Q: The target is a tail assembly chaperone: MAKLELDGREFDFNRVSTQDALKVKSAMMILANEKSSMQDYEKANQVLDDLAFKYLKVKNSDGNWLENIDEYAFSALFENEMAGIEIVAKFQERLKGFLNALPSFQTAEAKARLEK

The starting minibinder is: SIRFVKSMLRNLYMLKEILEDGKMDEMDVGLLLRIAKELKRVATSEKAKEELQEYIDILSKNIKNIPPETLKKIIDAQLEIAKKQLAAEKAAS

The two are predicted to dock like this:
Amino acid sequence: MAKLELDGREFDFNRVSTQDALKVKSAMMILANEKSSMQDYEKANQVLDDLAFKYLKVKNSDGNWLENIDEYAFSALFENEMAGIEIVAKFQERLKGFLNALPSFQTAEAKARLEK
Amino acid sequence: SIRFVKSMLRNLYMLKEILEDGKMDEMDVGLLLRIAKELKRVATSEKAKEELQEYIDILSKNIKNIPPETLKKIIDAQLEIAKKQLAAEKAAS
């Protein structure tokens, strides 16, 4: 996957585990389900955000990659809030793209786990 | 709330990236429809509500066979409405 550059910073994305990719699939299914509650919608988005920050890395001024950046530390990198939103959205797309490589039986299993 | 509108903005930018990199699947269109409904619920402008209802109708009618240029138009329009809603929420806080 191509590295991302925005607001003068370099970003990259670590490989997502199969278990976490299943969580992404489950979260996406909730987001797309108009019958899910507002609480479930917000919870699913929090899952996507948490996983984005778990796998996101950003290059510091010393040329070293920083990983596992919490949301508040990430937000502090930007003066323009919309730039931060756009970066997270790019990582959410990468998460969803990784999910498309999963076998369909894993998708059914993820749905069952979420419904428990 | 500000957090809720930010979440919708993130989802809309994700959908825009998906469409630019390929095509949206049925789940992606379902999310776009869900966001249109949620934006309509929180928007205060009647013009915005009418515009969003038009998008709801289009997306609901044929979720599988919407031309990409129509999807792009809807995403961009919902982004503009969501940005205005974010500014309104911040002004009210």

A: All structures and binding effects discussed here are computed, not measured.

Q: Binder Leu31 rests against target Leu31 and Ala32. Does L31D weaken binding?

A: Yes, it is predicted to. Aspartate keeps only the Ala32 contact, and a short, charged side chain probably suits this nonpolar patch poorly. The starting design remains the parent.

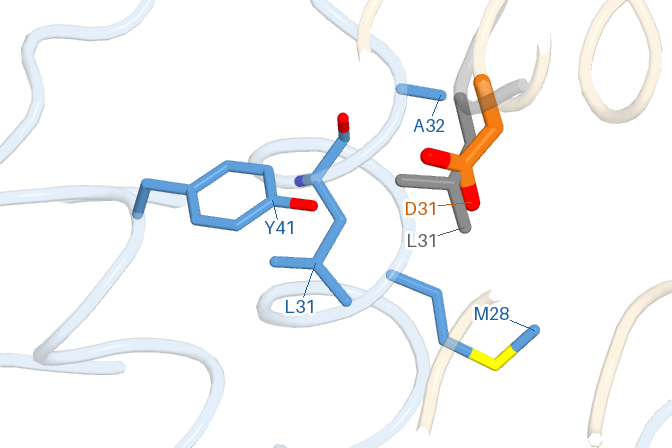
L31D beside target Met28, Leu31, Ala32 and Tyr41, with the old side chain gray, the new one orange and target residues blue. The close-ups each come from a single predicted structure, whose polar contacts are dashed; the description keeps to bonds found in a majority of the models.

Q: Binder Arg10 forms salt bridges with target Asp49 and Glu71 and touches Ile85 and Val88. Binder Met14 meets target Met28, Gln92 and Glu93. Does R10N+M14H reduce affinity?

A: Yes, predicted affinity drops sharply. The variant cannot be placed reliably on the target, so its contacts are unknown, and neither edit can be blamed alone.

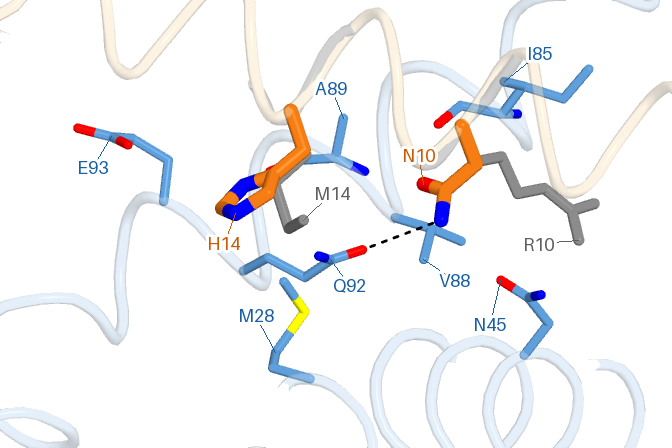
R10N+M14H with target Met28, Ile85, Val88, Gln92 and Glu93.

Q: Binder Asp25, in a loop, pairs with target Lys96, while binder Met27 lies against target Met28 and Met29. How does D25Y+M27T bind?

A: About as well as the parent in the model, so it is not adopted. Both new residues only graze the target. Binder Ile18 gains contact with target Lys96, which may compensate.

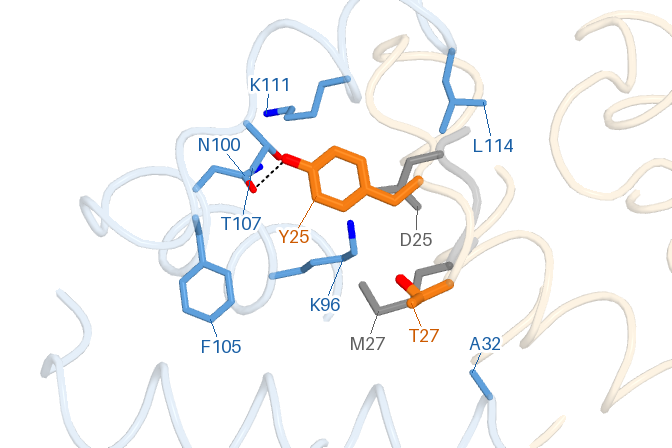
D25Y+M27T near target Ala32, Lys96 and Asn100.

Q: Binder Phe4 contacts target Met38, Tyr41 and Glu42, and binder Ile35 just brushes that tyrosine. Is F4R+I35T bad news for binding?

A: No, the prediction is good news, and this becomes the parent. Arg4 keeps the Met38 contact and forms a salt bridge with Glu42, while Thr35 stays marginal. The new charge pair is a plausible cause, though the edits come together.

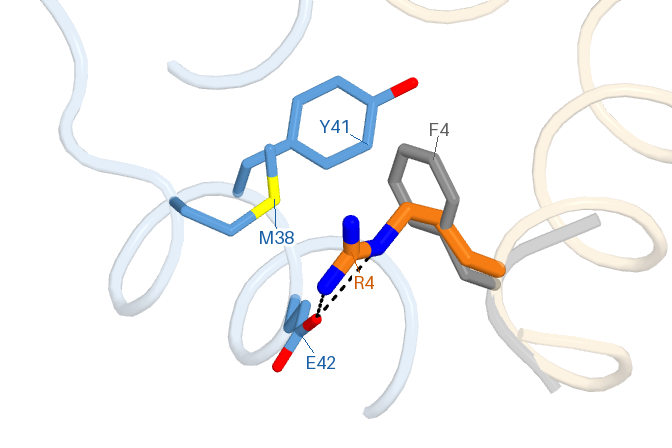
F4R beside target Met38, Tyr41 and Glu42.

Q: Binder Leu9 touches target Met82 and Ile85. Binder Arg34 leans on target Leu31 and Tyr41 and hydrogen-bonds to the backbone of Asn33 and Ser36. Does L9F+R34K make a stronger partner?

A: No, a much weaker one is predicted. Phe9 keeps leucine's neighbors, and Lys34 touches more residues but loses the Asn33 hydrogen bond. Lysine may be unable to match arginine's broad bonding group, or phenylalanine may be too bulky.

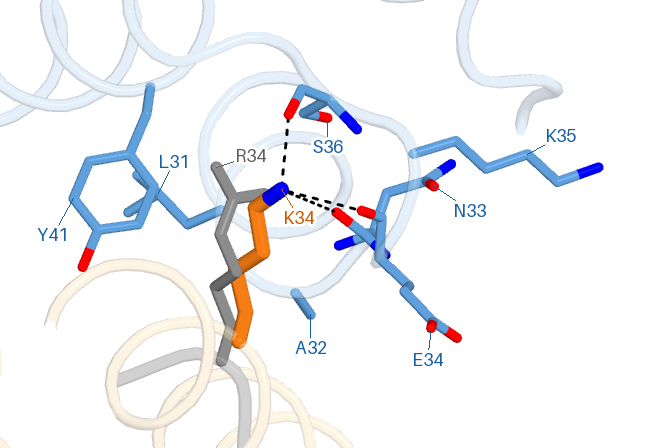
R34K beside target Leu31 through Ser36 and Tyr41.

Q: How does L31I fare, replacing the binder leucine that meets target Leu31 and Ala32?

A: It probably outperforms the parent, and is carried forward. Isoleucine keeps both contacts and adds target Met28. Together with the aspartate result, this suggests a hydrophobic site where shape also matters.

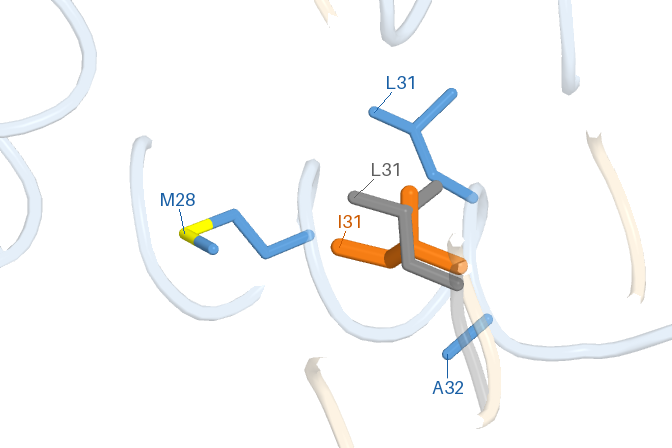
L31I against target Met28, Leu31 and Ala32.

Q: Binder Asn11, in the first helix, hydrogen-bonds to target Asn45. Does N11F weaken binding?

A: Yes, greatly, according to the prediction. The ring contacts target Leu31, Asn45 and Leu48 but cannot make that bond, and binder Arg34 loses a bond to target Ser36. A bulky, nonpolar group probably disturbs a site suited to an amide.

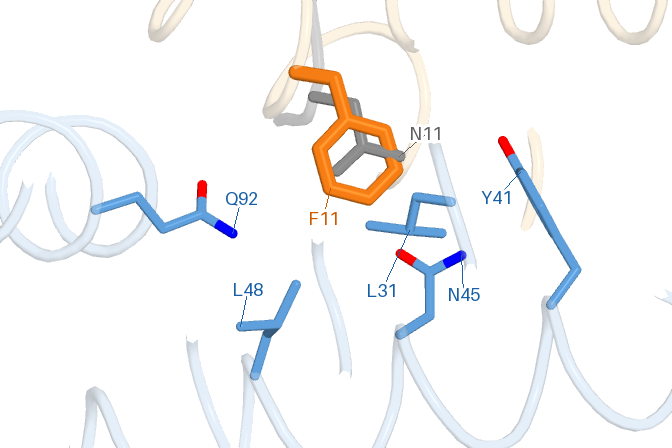
N11F among target Leu31, Tyr41, Asn45 and Leu48.

Q: Binder Arg3 hydrogen-bonds to target Gln46, and binder Arg10 pairs with target Asp49 while lying along Ile85 and Val88. Does R3K+R10Y reduce affinity?

A: Yes, computed affinity decreases. Lys3 forms salt bridges with target Asp49 and Glu71, while Tyr10 keeps the packing and hydrogen-bonds to Glu71. These may not replace a positive charge at position 10, although the edit at position 3 could also contribute.

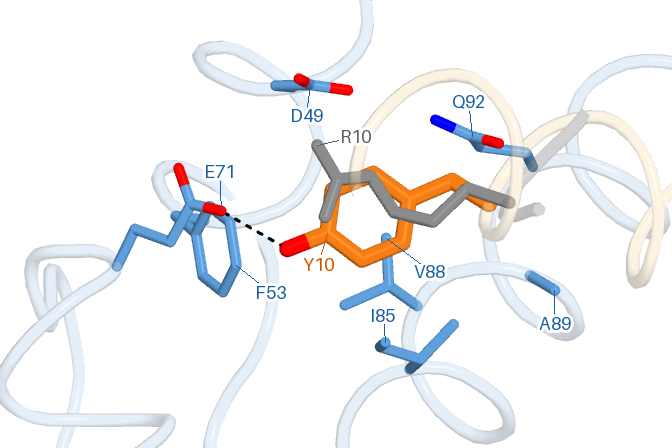
R10Y among target Asp49, Glu71, Ile85 and Val88.

Q: N11Q lengthens the binder amide that bonds to target Asn45. How does this variant bind?

A: Its modelled binding matches the parent's, so asparagine stays. Gln11 hydrogen-bonds to target Tyr41 and Asn45. The contrast with phenylalanine suggests that polar bonding matters more here than exact length.

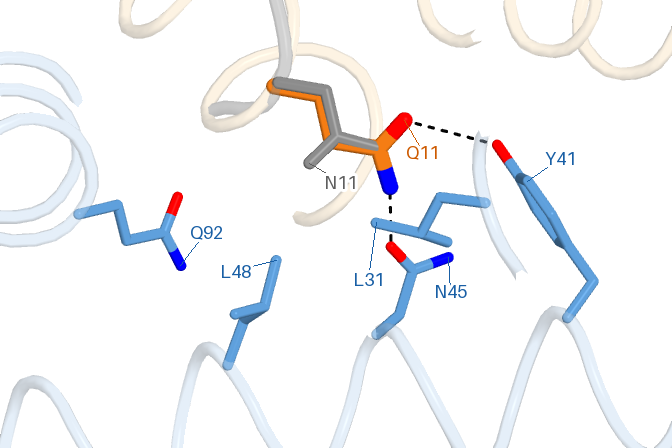
N11Q near target Tyr41, Asn45 and Gln92.

Q: Binder Lys6 pairs with target Glu81, and binder Leu9 covers target Met82 and Ile85. Is K6R+L9V bad for binding?

A: It is predicted to be neither good nor bad, and the parent stays. Arg6 preserves the salt bridge and reaches Ile85, while Val9 touches only Ile85. Extra hydrogen bonds from binder Arg10 may offset the lost packing.

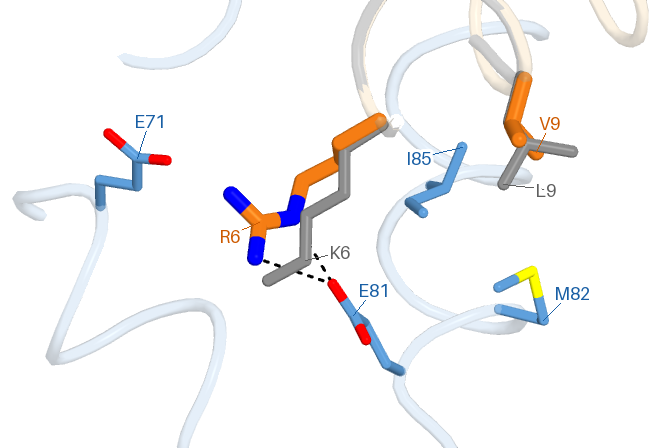
K6R+L9V beside target Glu81, Met82 and Ile85.

Q: Binder Glu17 pairs with target Lys90 and touches Glu93, while the binder's own Lys90 pairs with target Glu81. Does E17N+K90Y give the target a stronger partner?

A: Yes, a stronger one is expected, and both edits are kept. Asn17 still touches Glu93, Tyr90 lies against Glu81 and hydrogen-bonds to it, and binder Asp21 takes over the bridge to target Lys90. Removing a negative charge beside Glu93 may help, but that effect is not isolated.

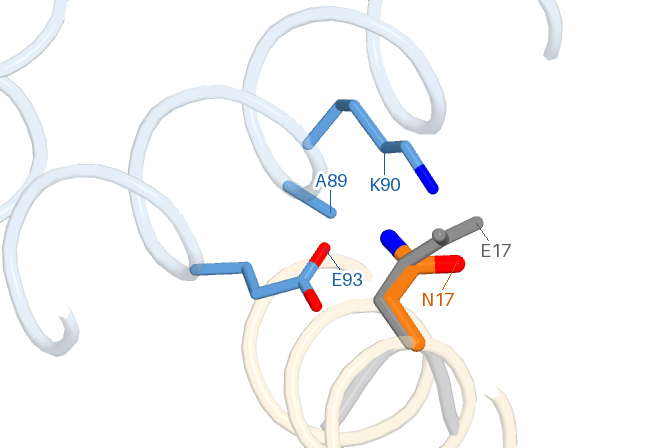
E17N beside target Ala89, Lys90 and Glu93.

Q: Binder Tyr13 spans target Met82, Ile85 and Glu86, and binder Tyr90 bonds to target Glu81. How does Y13W+Y90K compare?

A: It probably underperforms the parent. Trp13 retains only Glu86, while the restored lysine pairs with Glu81. Lost hydrophobic contact at position 13 is a reasonable explanation, though giving up Tyr90 may also count.

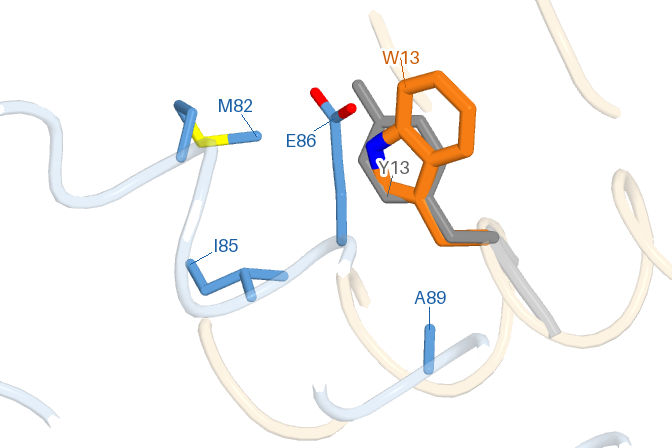
Y13W near target Met82, Ile85 and Glu86.

Q: Binder Met14 sits among target Met28, Gln92 and Glu93. Does M14F weaken binding?

A: No, predicted binding looks unaffected, and methionine stays. The ring adds target Ala89 and Lys96, but binder Asp21 loses its salt bridge. The site seems to accept either large hydrophobic residue, with gains and losses balancing.

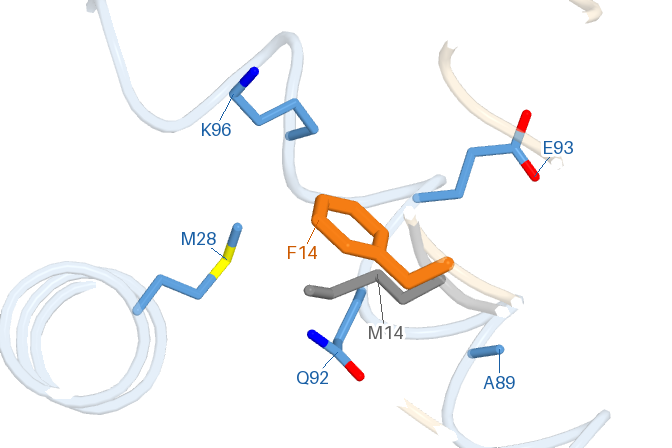
M14F among target Met28, Ala89, Gln92, Glu93 and Lys96.

Q: Binder Lys37, in the second helix, forms a salt bridge with Glu34 in a target loop. Does K37N reduce affinity?

A: No, computed affinity seems steady, and the parent is unchanged. Asn37 hydrogen-bonds to the same glutamate, so a neutral polar contact apparently suffices.

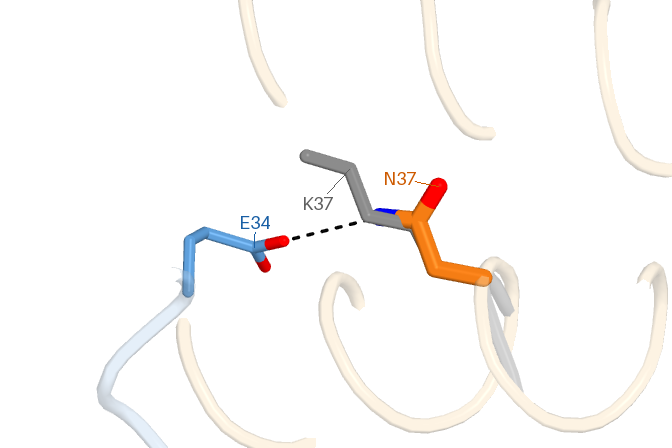
K37N beside target Glu34.

Q: M27E replaces the binder methionine lying against target Met28 and Met29. How does it bind?

A: More weakly than the parent, in the model. Glu27 gains salt bridges to target Lys25 and Lys96 but loses Met29, and binder Ile31 loses target Met28. Since the threonine-containing variant is tolerated, the cost may come from placing charge beside a nonpolar patch more than from removing methionine.

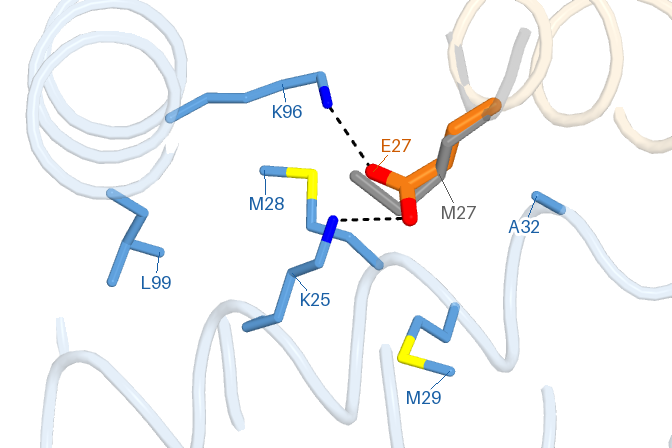
M27E among target Lys25, Met28, Met29 and Lys96.

Q: M27D+R34V replaces that methionine along with binder Arg34, which bonds to target Asn33 and Ser36 and touches Leu31 and Tyr41. Is that bad news?

A: Yes, binding is predicted to suffer. Asp27 scarcely reaches target Ala32, and Val34 contacts target Ala32, Glu34 and Tyr41 without the hydrogen bonds. Either the added acid or the lost hold on the loop could be responsible.

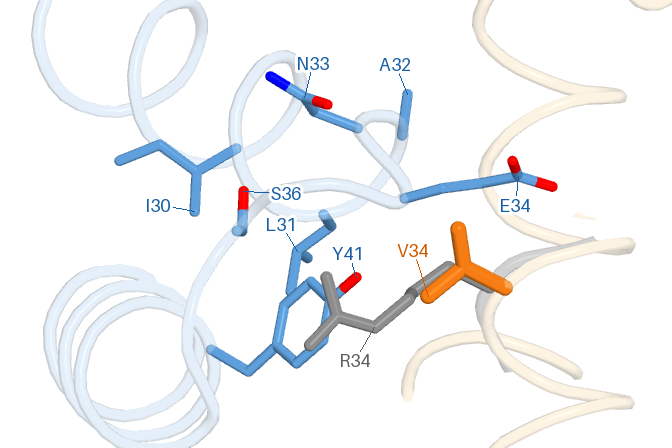
R34V beside target Ala32, Asn33, Glu34, Ser36 and Tyr41.

Q: Binder Thr35 lightly brushes target Tyr41, and binder Tyr90 rests on and bonds to target Glu81. How does T35I+Y90N fare?

A: It probably matches the parent, which is retained. Ile35 remains marginal, and Asn90 hardly reaches Glu81. The tyrosine contact therefore looks dispensable, unless the two edits offset each other.

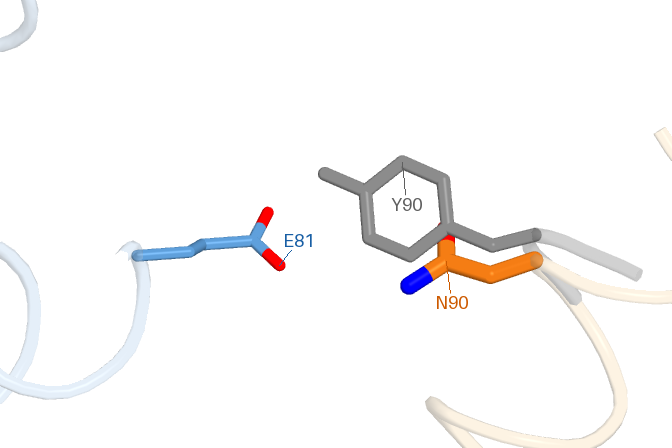
Y90N near target Glu81.

Q: Which design is best overall?

A: The one carrying F4R+E17N+L31I+I35T+K90Y, predicted to bind far better than the start: SIRRVKSMLRNLYMLKNILEDGKMDEMDVGILLRTAKELKRVATSEKAKEELQEYIDILSKNIKNIPPETLKKIIDAQLEIAKKQLAAEYAAS

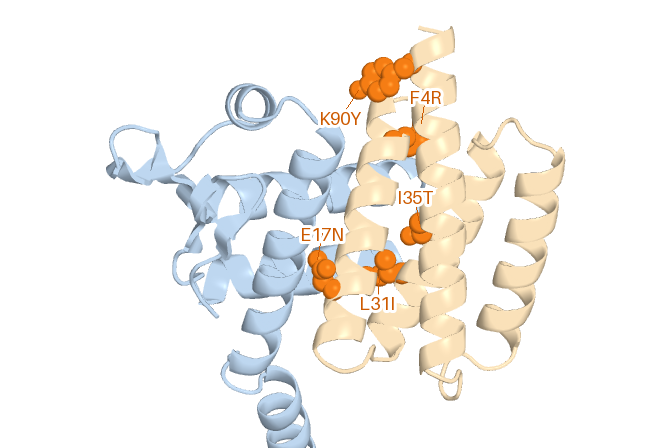
The final complex, with the target pale blue, the binder pale orange and side chains that differ from the start as orange spheres.

Q: What does this target want from a binder?

A: On the binder's first helix, the predictions favor an amide at position 11 for target Asn45 and a large hydrophobic residue at 14. Paired edits also point to arginine at 4 and 10, facing target Glu42 and Asp49, tyrosine at 13 over target Met82 and Ile85, and a neutral residue at 17 beside target Glu93.

On the second helix, they favor isoleucine at 31 against target Met28, Leu31 and Ala32 and, again from paired edits, arginine at 34 to hold the target's loop backbone. Binder positions 25, 35 and 37 appear more forgiving.

They disfavor acids at binder positions 27 and 31 and phenylalanine at 11. Added contacts or salt bridges seem to offer little when they displace well-matched hydrogen bonds or hydrophobic packing.